User: The target is an AbrB/MazE/SpoVT family DNA-binding domain-containing protein from Bacillaceae.

Target sequence: MSNNVIIKDILKINLNGQLYIPKAIRNFLPFKEGEMVSVYQKGSDIIIEKSLKENIYNNCVFHFGGITIPAEIRKLQKIDHKSLLAMELSIGGEKLILRK

Starting minibinder: GALIYVNVEEPRAIARALRERLGASPAPLSSRIARQARRALGELGASPETERLMLEILGLLVAQGFVIEEVEAVRDPDGRPYLRLPARDAPPQ

In silico complex, binder last:
């Protein structure tokens, strides 16, 4: 399926590793307050997507428009609060992709 | 700010997908943005129906909280036509 709508932005994490997702971007994601989202690495990408039952051990809570990127991922990808994270979302996709 | 790319080749499908996913009616566009959109679509050779649908799509993006700052005509490396929309998230009231 071709990418008919693509949204790109630059995001940052705070000192506690928390990523805030702007409201207009959140409206295209299936993340609801208090639900679990899956956060994992694929190569140099950090993938954030709606959690599936079989992936409960990689889950983070979606809270106040954001999630905490796990510390292990932050260490491996060498990101901190100063890092600029390129974000991409395609409409019809259910994932948020981040890349340093 | 955000950069949004909207393909202009299948506007009916995009408008349907956005209405279904977002659950909103299109918001009005400012005169400046509407004029820029019509100019960009004219540069891309859009039909009147494509123009009408693309303006609706932009209104749907505004309804979801984007403030569209510009509308530009662009083509990807394969020559596919898009509107490029530098945009920002509207601040909370």
């Amino acid at each position: 399926m071709s990418n008919n709508v693509i949204i790109k932005d630059i995001l940052k994490i705070n000192l506690n590793g928390q990523l805030y997702i702007p409201k207009a971007i959140r409206n295209f994601l299936p993340f609801k307050e208090g639900e679990m989202v899956s956060v994992y690495q694929k190569g140099s990408d950090i993938i954030i997507e709606k959690s599936l039952k079989e992936n409960i051990y990689n889950n983070c809570v979606f809270h106040f428009g954001g999630i905490t990127i796990p510390a292990e991922i932050r260490k491996l990808q060498k990101i901190d609060h100063k890092s600029l994270l390129a974000m991409e979302l395609s409409i019809g996709g259910e994932k948020l992709i981040l890349r340093k | 700010g955000a950069l949004i790319y909207v393909n202009v080749e299948e506007p009916r499908a995009i408008a349907r997908a956005l209405r279904e996913r977002l659950g909103a009616s299109p918001a009005p566009l400012s005169s400046r943005i509407a004029r820029q959109a019509r100019r960009a679509l004219g540069e891309l050779g859009a039909s009147p129906e494509t123009e009408r649908l693309m303006l609706e799509i932009l209104g749907l993006l505004v309804a979801q909280g984007f403030v569209i700052e510009e509308v530009e005509a662009v083509r990807d490396p394969d020559g596919r036509p898009y509107l490029r929309l530098p945009a920002r998230d509207a601040p909370p009231q």

None of these binders has been made or assayed, so all structures and outcomes are predictions.

What does L3I do to the binder?

Advisor: Leu3, in the binder's first strand, forms a backbone hydrogen bond with target Lys8. The mutation gives a predicted gain and becomes the reference. Ile3 keeps that bond, and binder Ala2 now meets target Asp9, although contacts with target Ala24 and Ile91 drop away. Isoleucine's preference for strands may steady the pairing.

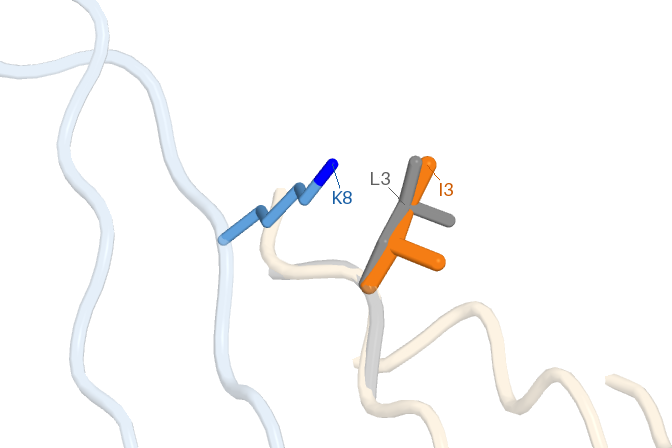
L3I beside target Lys8, with the old side chain gray, the new one orange and the target blue. Dashes in these pictures mark polar contacts in a single prediction; the text counts only contacts that most of the models share.

User: What about V6I/N7D?

Advisor: On the same strand, Val6 grazes target Asn4 and Val5, while Asn7 rests against Asn4 and pairs with its backbone. Predicted binding is weaker. Ile6 gains contact with Val5, but Asp7 retains only the backbone bond. Lost packing or aspartate's poor fit in strands could be responsible.

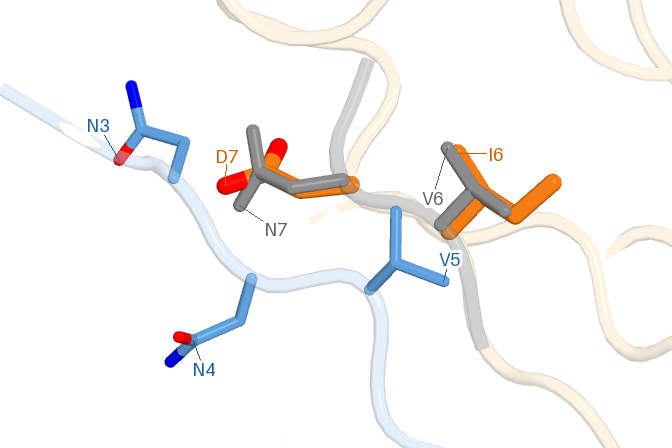
V6I and N7D with target Asn3, Asn4 and Val5.

User: And G1D/A37I?

Advisor: Binder Gly1 brushes target Lys8 and Asp9, and Ala37, in the second helix, has no lasting target contact. Predicted binding is essentially unchanged, so the reference stays. Neither replacement engages the target closely, which probably explains the tolerance.

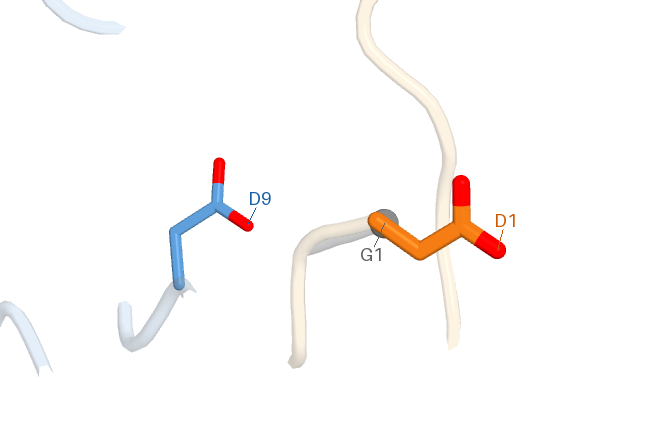
G1D near target Asp9.

User: How does R21T/G65D/F66Q fare?

Advisor: Arg21, in the first helix, touches target Phe28, hydrogen-bonds to its backbone and forms a salt bridge with target Glu94. Loop residue Gly65 skims target Ala24, and Phe66, in the second strand, nestles among target Ile7, Ala24, Ile25 and Phe28. This candidate is predicted to bind worse. Asp65 gains a salt bridge to target Lys23, but Thr21 disengages and Gln66 reaches only Ala24. The new charge pair apparently cannot repay the lost contacts.

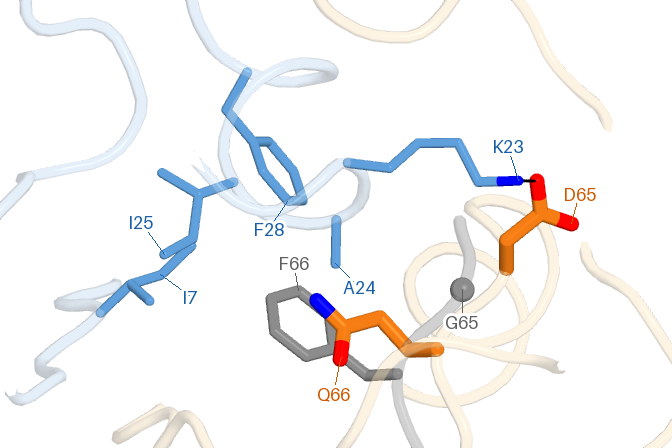
F66Q and G65D with target Ile7, Lys23, Ala24, Ile25 and Phe28.

User: What happens with A17E/Q64A?

Advisor: Ala17, in the first helix, makes no consistent contact. Gln64, in the third, leans on target Phe28 and hydrogen-bonds to target Asn27 through both backbone and side chain. Predicted binding is stronger, and both mutations join L3I in the reference. Ala64 gives up only the side-chain bond, Glu17 grazes target Met1, Ile91 and Gly92, and binder Leu22 now reaches Asn27. Alanine may let the helices settle closer, though neither mutation is isolated.

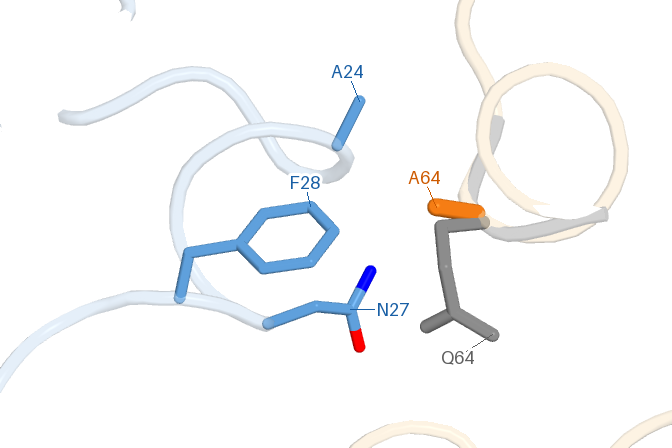
Q64A beside target Ala24, Asn27 and Phe28.

User: What does A2D/L61Y do?

Advisor: Binder Ala2 lies against target Asp9 and bonds to it through the backbone, while Leu61, in the third helix, lightly touches target Phe28. There is a large predicted loss. Tyr61 makes fuller contact with Phe28, but Asp2 places a negative charge beside Asp9. Repulsion is a likely cause. Tyrosine's bulk may also contribute, as binder Arg21 and Leu22 lose hold of target Ile91 and Asn27, respectively.

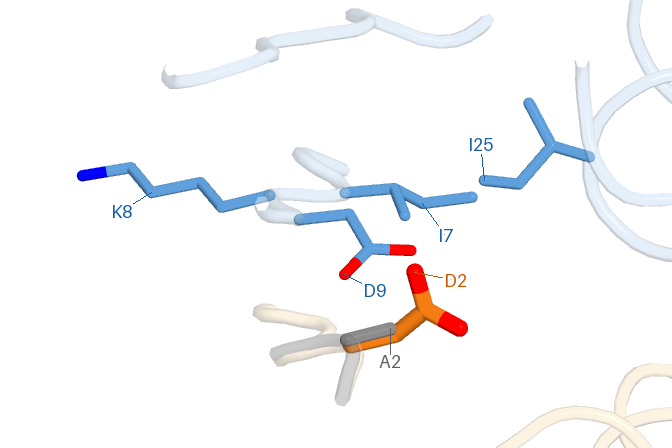
A2D with target Ile7, Lys8, Asp9 and Ile25.

User: And F66V/D89K?

Advisor: Binder Phe66 covers the hydrophobic patch around target Ile25 and Phe28. Asp89, in the fourth strand, touches target Pro22 and hydrogen-bonds to the backbone of target Ala24. Predicted binding is far weaker. The binder adopts a different pose, and neither new residue stays in contact. Valine is probably too short for the patch, and lysine's side chain cannot accept a hydrogen bond at the start of the target helix.

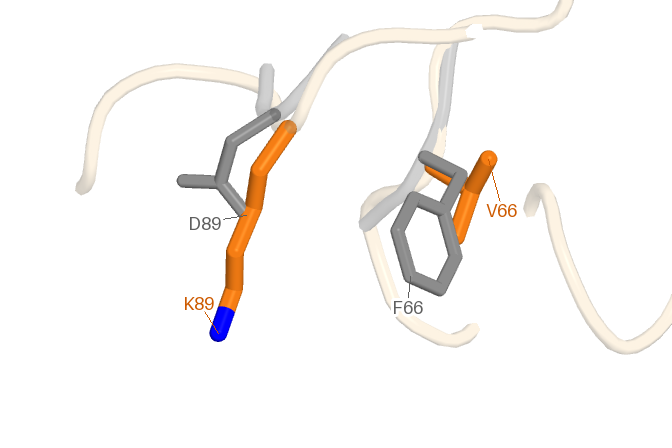
F66V and D89K, with the old binder overlaid on the new pose and no target residue near enough to draw.

User: What about I14S alone?

Advisor: Ile14, in the first helix, sits against target Asn4 and Val5. The candidate is predicted to bind about as well, and the reference keeps isoleucine. Ser14 only brushes those residues, while binder Leu18 takes over from Arg21 at target Ile91. Bulk at position 14 seems dispensable.

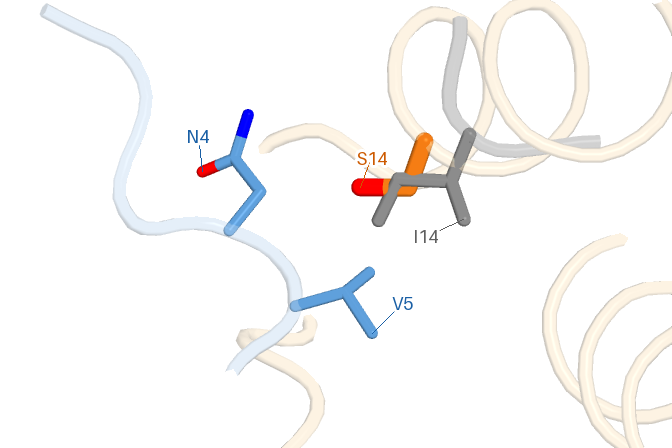
I14S beside target Asn4 and Val5.

User: How does L18F/R21Y/F66A compare?

Advisor: In the first helix, Leu18 touches target Phe28, and Arg21 touches target Phe28 and Ile91. Binder Phe66 fills its hydrophobic patch. The result is a predicted loss. Phe18 shifts to target Val5 and Ile91, and Tyr21 hydrogen-bonds to the backbone of target Phe28 and Leu29, but Ala66 scarcely reaches Phe28. The added helix contacts seem unable to replace the ring at position 66.

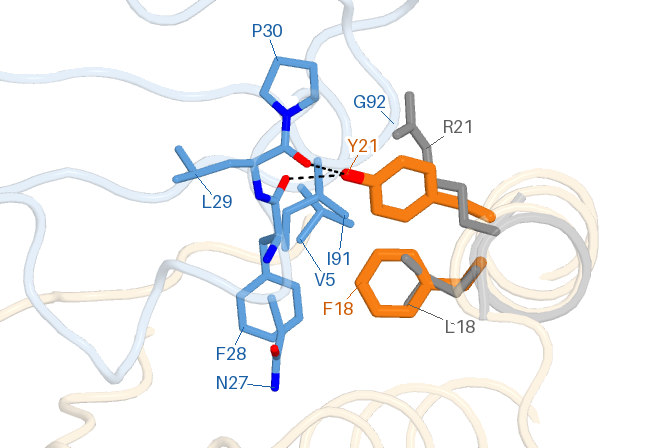
R21Y and L18F near target Val5, Phe28, Leu29 and Ile91, with the old binder overlaid on the new pose.

User: What comes of I14Y/G65V/D89Y?

Advisor: Binder Ile14 meets target Asn4 and Val5, Gly65 skims target Ala24, and Asp89 touches target Pro22 and bonds to Ala24's backbone. This candidate is predicted to bind worse. Tyr14 keeps the same partners, Val65 presses on Ala24, and Tyr89 hydrogen-bonds to target Asp9 while covering target Pro22, Ala24 and Ile25. Losing the bond to Ala24, or glycine's flexibility in the loop, may outweigh the extra packing.

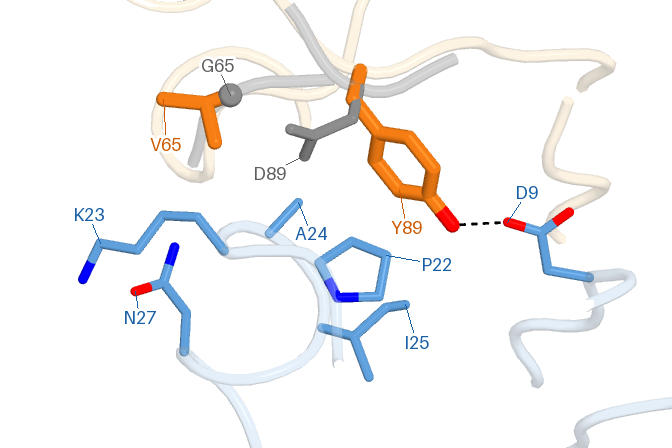
D89Y and G65V near target Asp9, Pro22, Ala24 and Ile25.

User: And R21W?

Advisor: Binder Arg21 lies across target Phe28 and Ile91. Predicted binding holds level, leaving the reference as it is. Trp21 contacts target Phe28, Leu29 and Pro30, and binder Leu18 picks up Ile91. This looks like an even exchange, suggesting that the positive charge is unnecessary.

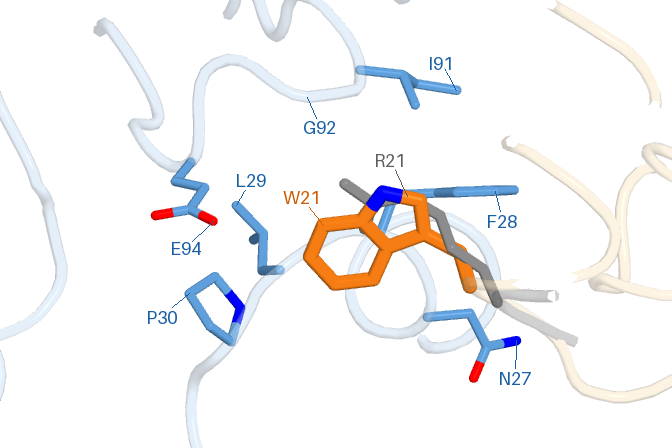
R21W near target Phe28, Leu29, Pro30 and Ile91.

User: What about A2M/R21I?

Advisor: Binder Ala2 contacts target Asp9, and Arg21 spans target Phe28 and Ile91. No appreciable change is predicted, and neither mutation is kept. Met2 extends to target Ile7 and Ile25, while Ile21 retains Phe28 and cedes Ile91 to binder Leu18. The effects may be small or may cancel.

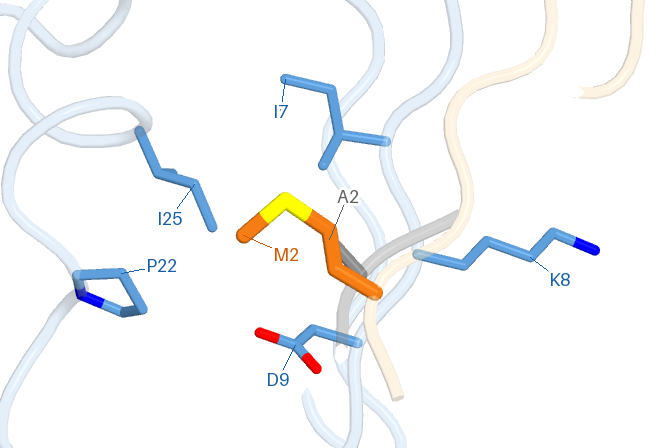
A2M near target Ile7, Asp9 and Ile25.

User: How does E10Y/G65F do?

Advisor: Both sit in binder loops, Glu10 just reaching target Asn4 and Gly65 just reaching target Ala24. Predicted binding is weaker. Tyr10 settles against Asn4 and Phe65 against target Lys23, so the contacts do not explain the loss. The loop at 65 may need a backbone shape that glycine adopts most easily.

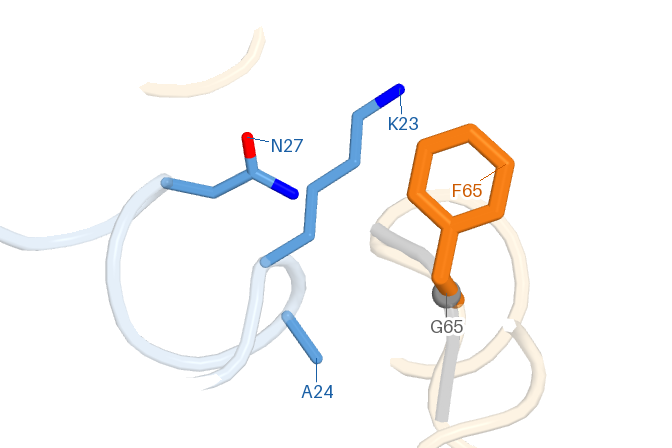
G65F with target Lys23, Ala24 and Asn27.

User: What happens with Y5R/T50Q/A64Q?

Advisor: Tyr5, in the first strand, pairs with the backbone of target Ile6 and lies along target Lys8. In the third helix, Thr50 has no stable contact, while Ala64 meets target Asn27 and Phe28. The mutations bring a predicted loss. Arg5 keeps the pairing but leaves Lys8, Gln50 remains uninvolved, and Gln64 regains its side-chain bond to Asn27. Arginine probably suits a neighboring lysine less than an aromatic ring does, and undoing Q64A may also cost something.

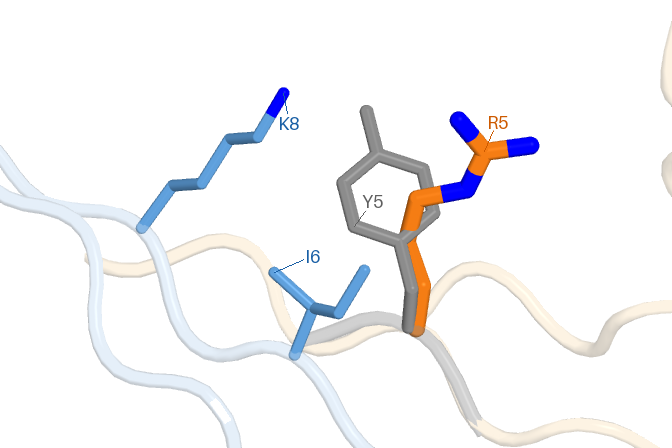
Y5R beside target Ile6 and Lys8.

User: And L22F/F66T?

Advisor: Leu22, in the first helix, touches target Asn27 and Phe28, and Phe66 bridges target Ile7, Ala24, Ile25 and Phe28. This candidate is predicted to bind far worse. Phe22 keeps both partners, but Thr66 merely grazes Ala24 and Asn27, and binder Ala64 loses Phe28. A small polar residue likely leaves the hydrophobic patch poorly covered.

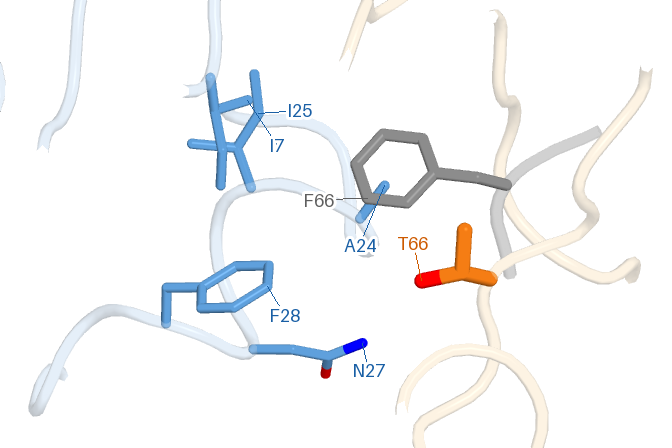
F66T with target Ile7, Ala24, Ile25, Asn27 and Phe28.

User: What does A2I/Y82W/D89S do?

Advisor: Binder Ala2 contacts target Asp9. In the fourth strand, Tyr82 hydrogen-bonds to the backbone of target Asn3, and Asp89 bonds to that of target Ala24 while touching target Pro22. The candidate is predicted to bind better and becomes the reference. Ile2 adds contact with target Ile25, Trp82 trades the hydrogen bond for packing against target Asn4 and Ile6, and Ser89 leaves Pro22 but preserves the Ala24 bond. Burying more nonpolar surface plausibly helps, though no single mutation can take the credit.

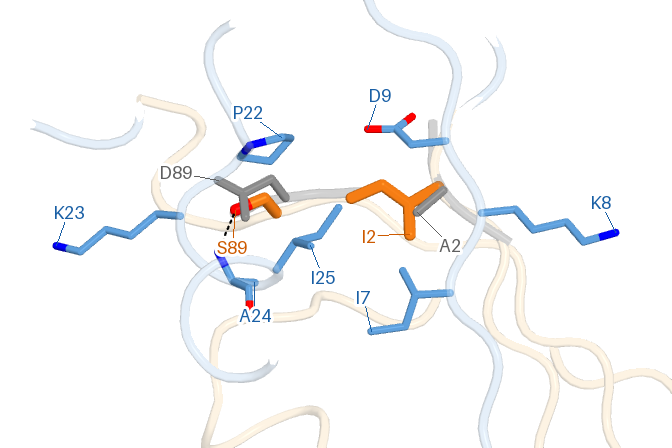
A2I and D89S near target Asp9, Pro22, Ala24 and Ile25.

User: Which design ranks highest overall?

Advisor: The one carrying A2I/L3I/A17E/Q64A/Y82W/D89S. It is predicted to bind far better than the start, and its interface is modelled with confidence.

Final sequence: GIIIYVNVEEPRAIARELRERLGASPAPLSSRIARQARRALGELGASPETERLMLEILGLLVAAGFVIEEVEAVRDPDGRPWLRLPARSAPPQ

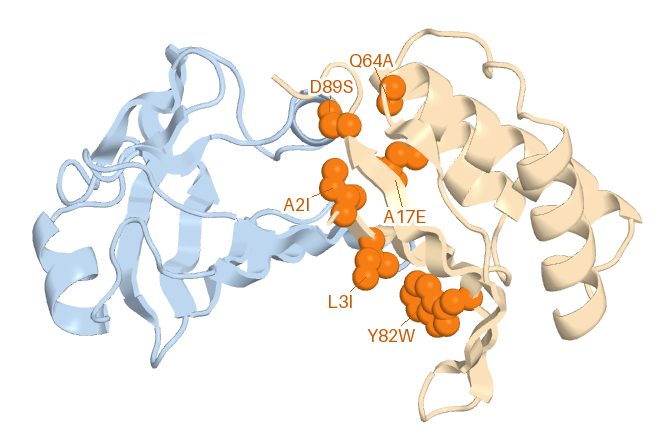
The final complex, with the target pale blue, the binder pale orange and side chains that differ from the start as orange spheres.

User: What does this target want from a binder?

Advisor: The predictions favor a strand whose positions 3, 5 and 7 pair with the backbone of target Lys8, Ile6 and Asn4. Isoleucine is preferred over leucine at 3, the only gain traced to a single mutation, while binder Tyr5 and Asn7 add side-chain packing.

They also favor phenylalanine at 66, covering target Ile7, Ala24, Ile25 and Phe28. Every candidate replacing it is predicted to bind worse, although each carries other mutations. Binder Leu18, Leu22 and a small Ala64 complete the packing around Phe28. As a group, Ile2, Trp82 and a small hydrogen-bonding residue at 89 are favored, whereas position 14 tolerates serine and 21 tolerates tryptophan.

The combined mutations argue against aspartate at 2 beside target Asp9, arginine at 5 beside target Lys8, aspartate at 7, lysine or tyrosine at 89, and replacing binder Gly65. Above all, they argue against a small or polar residue at 66, even when contacts are added elsewhere.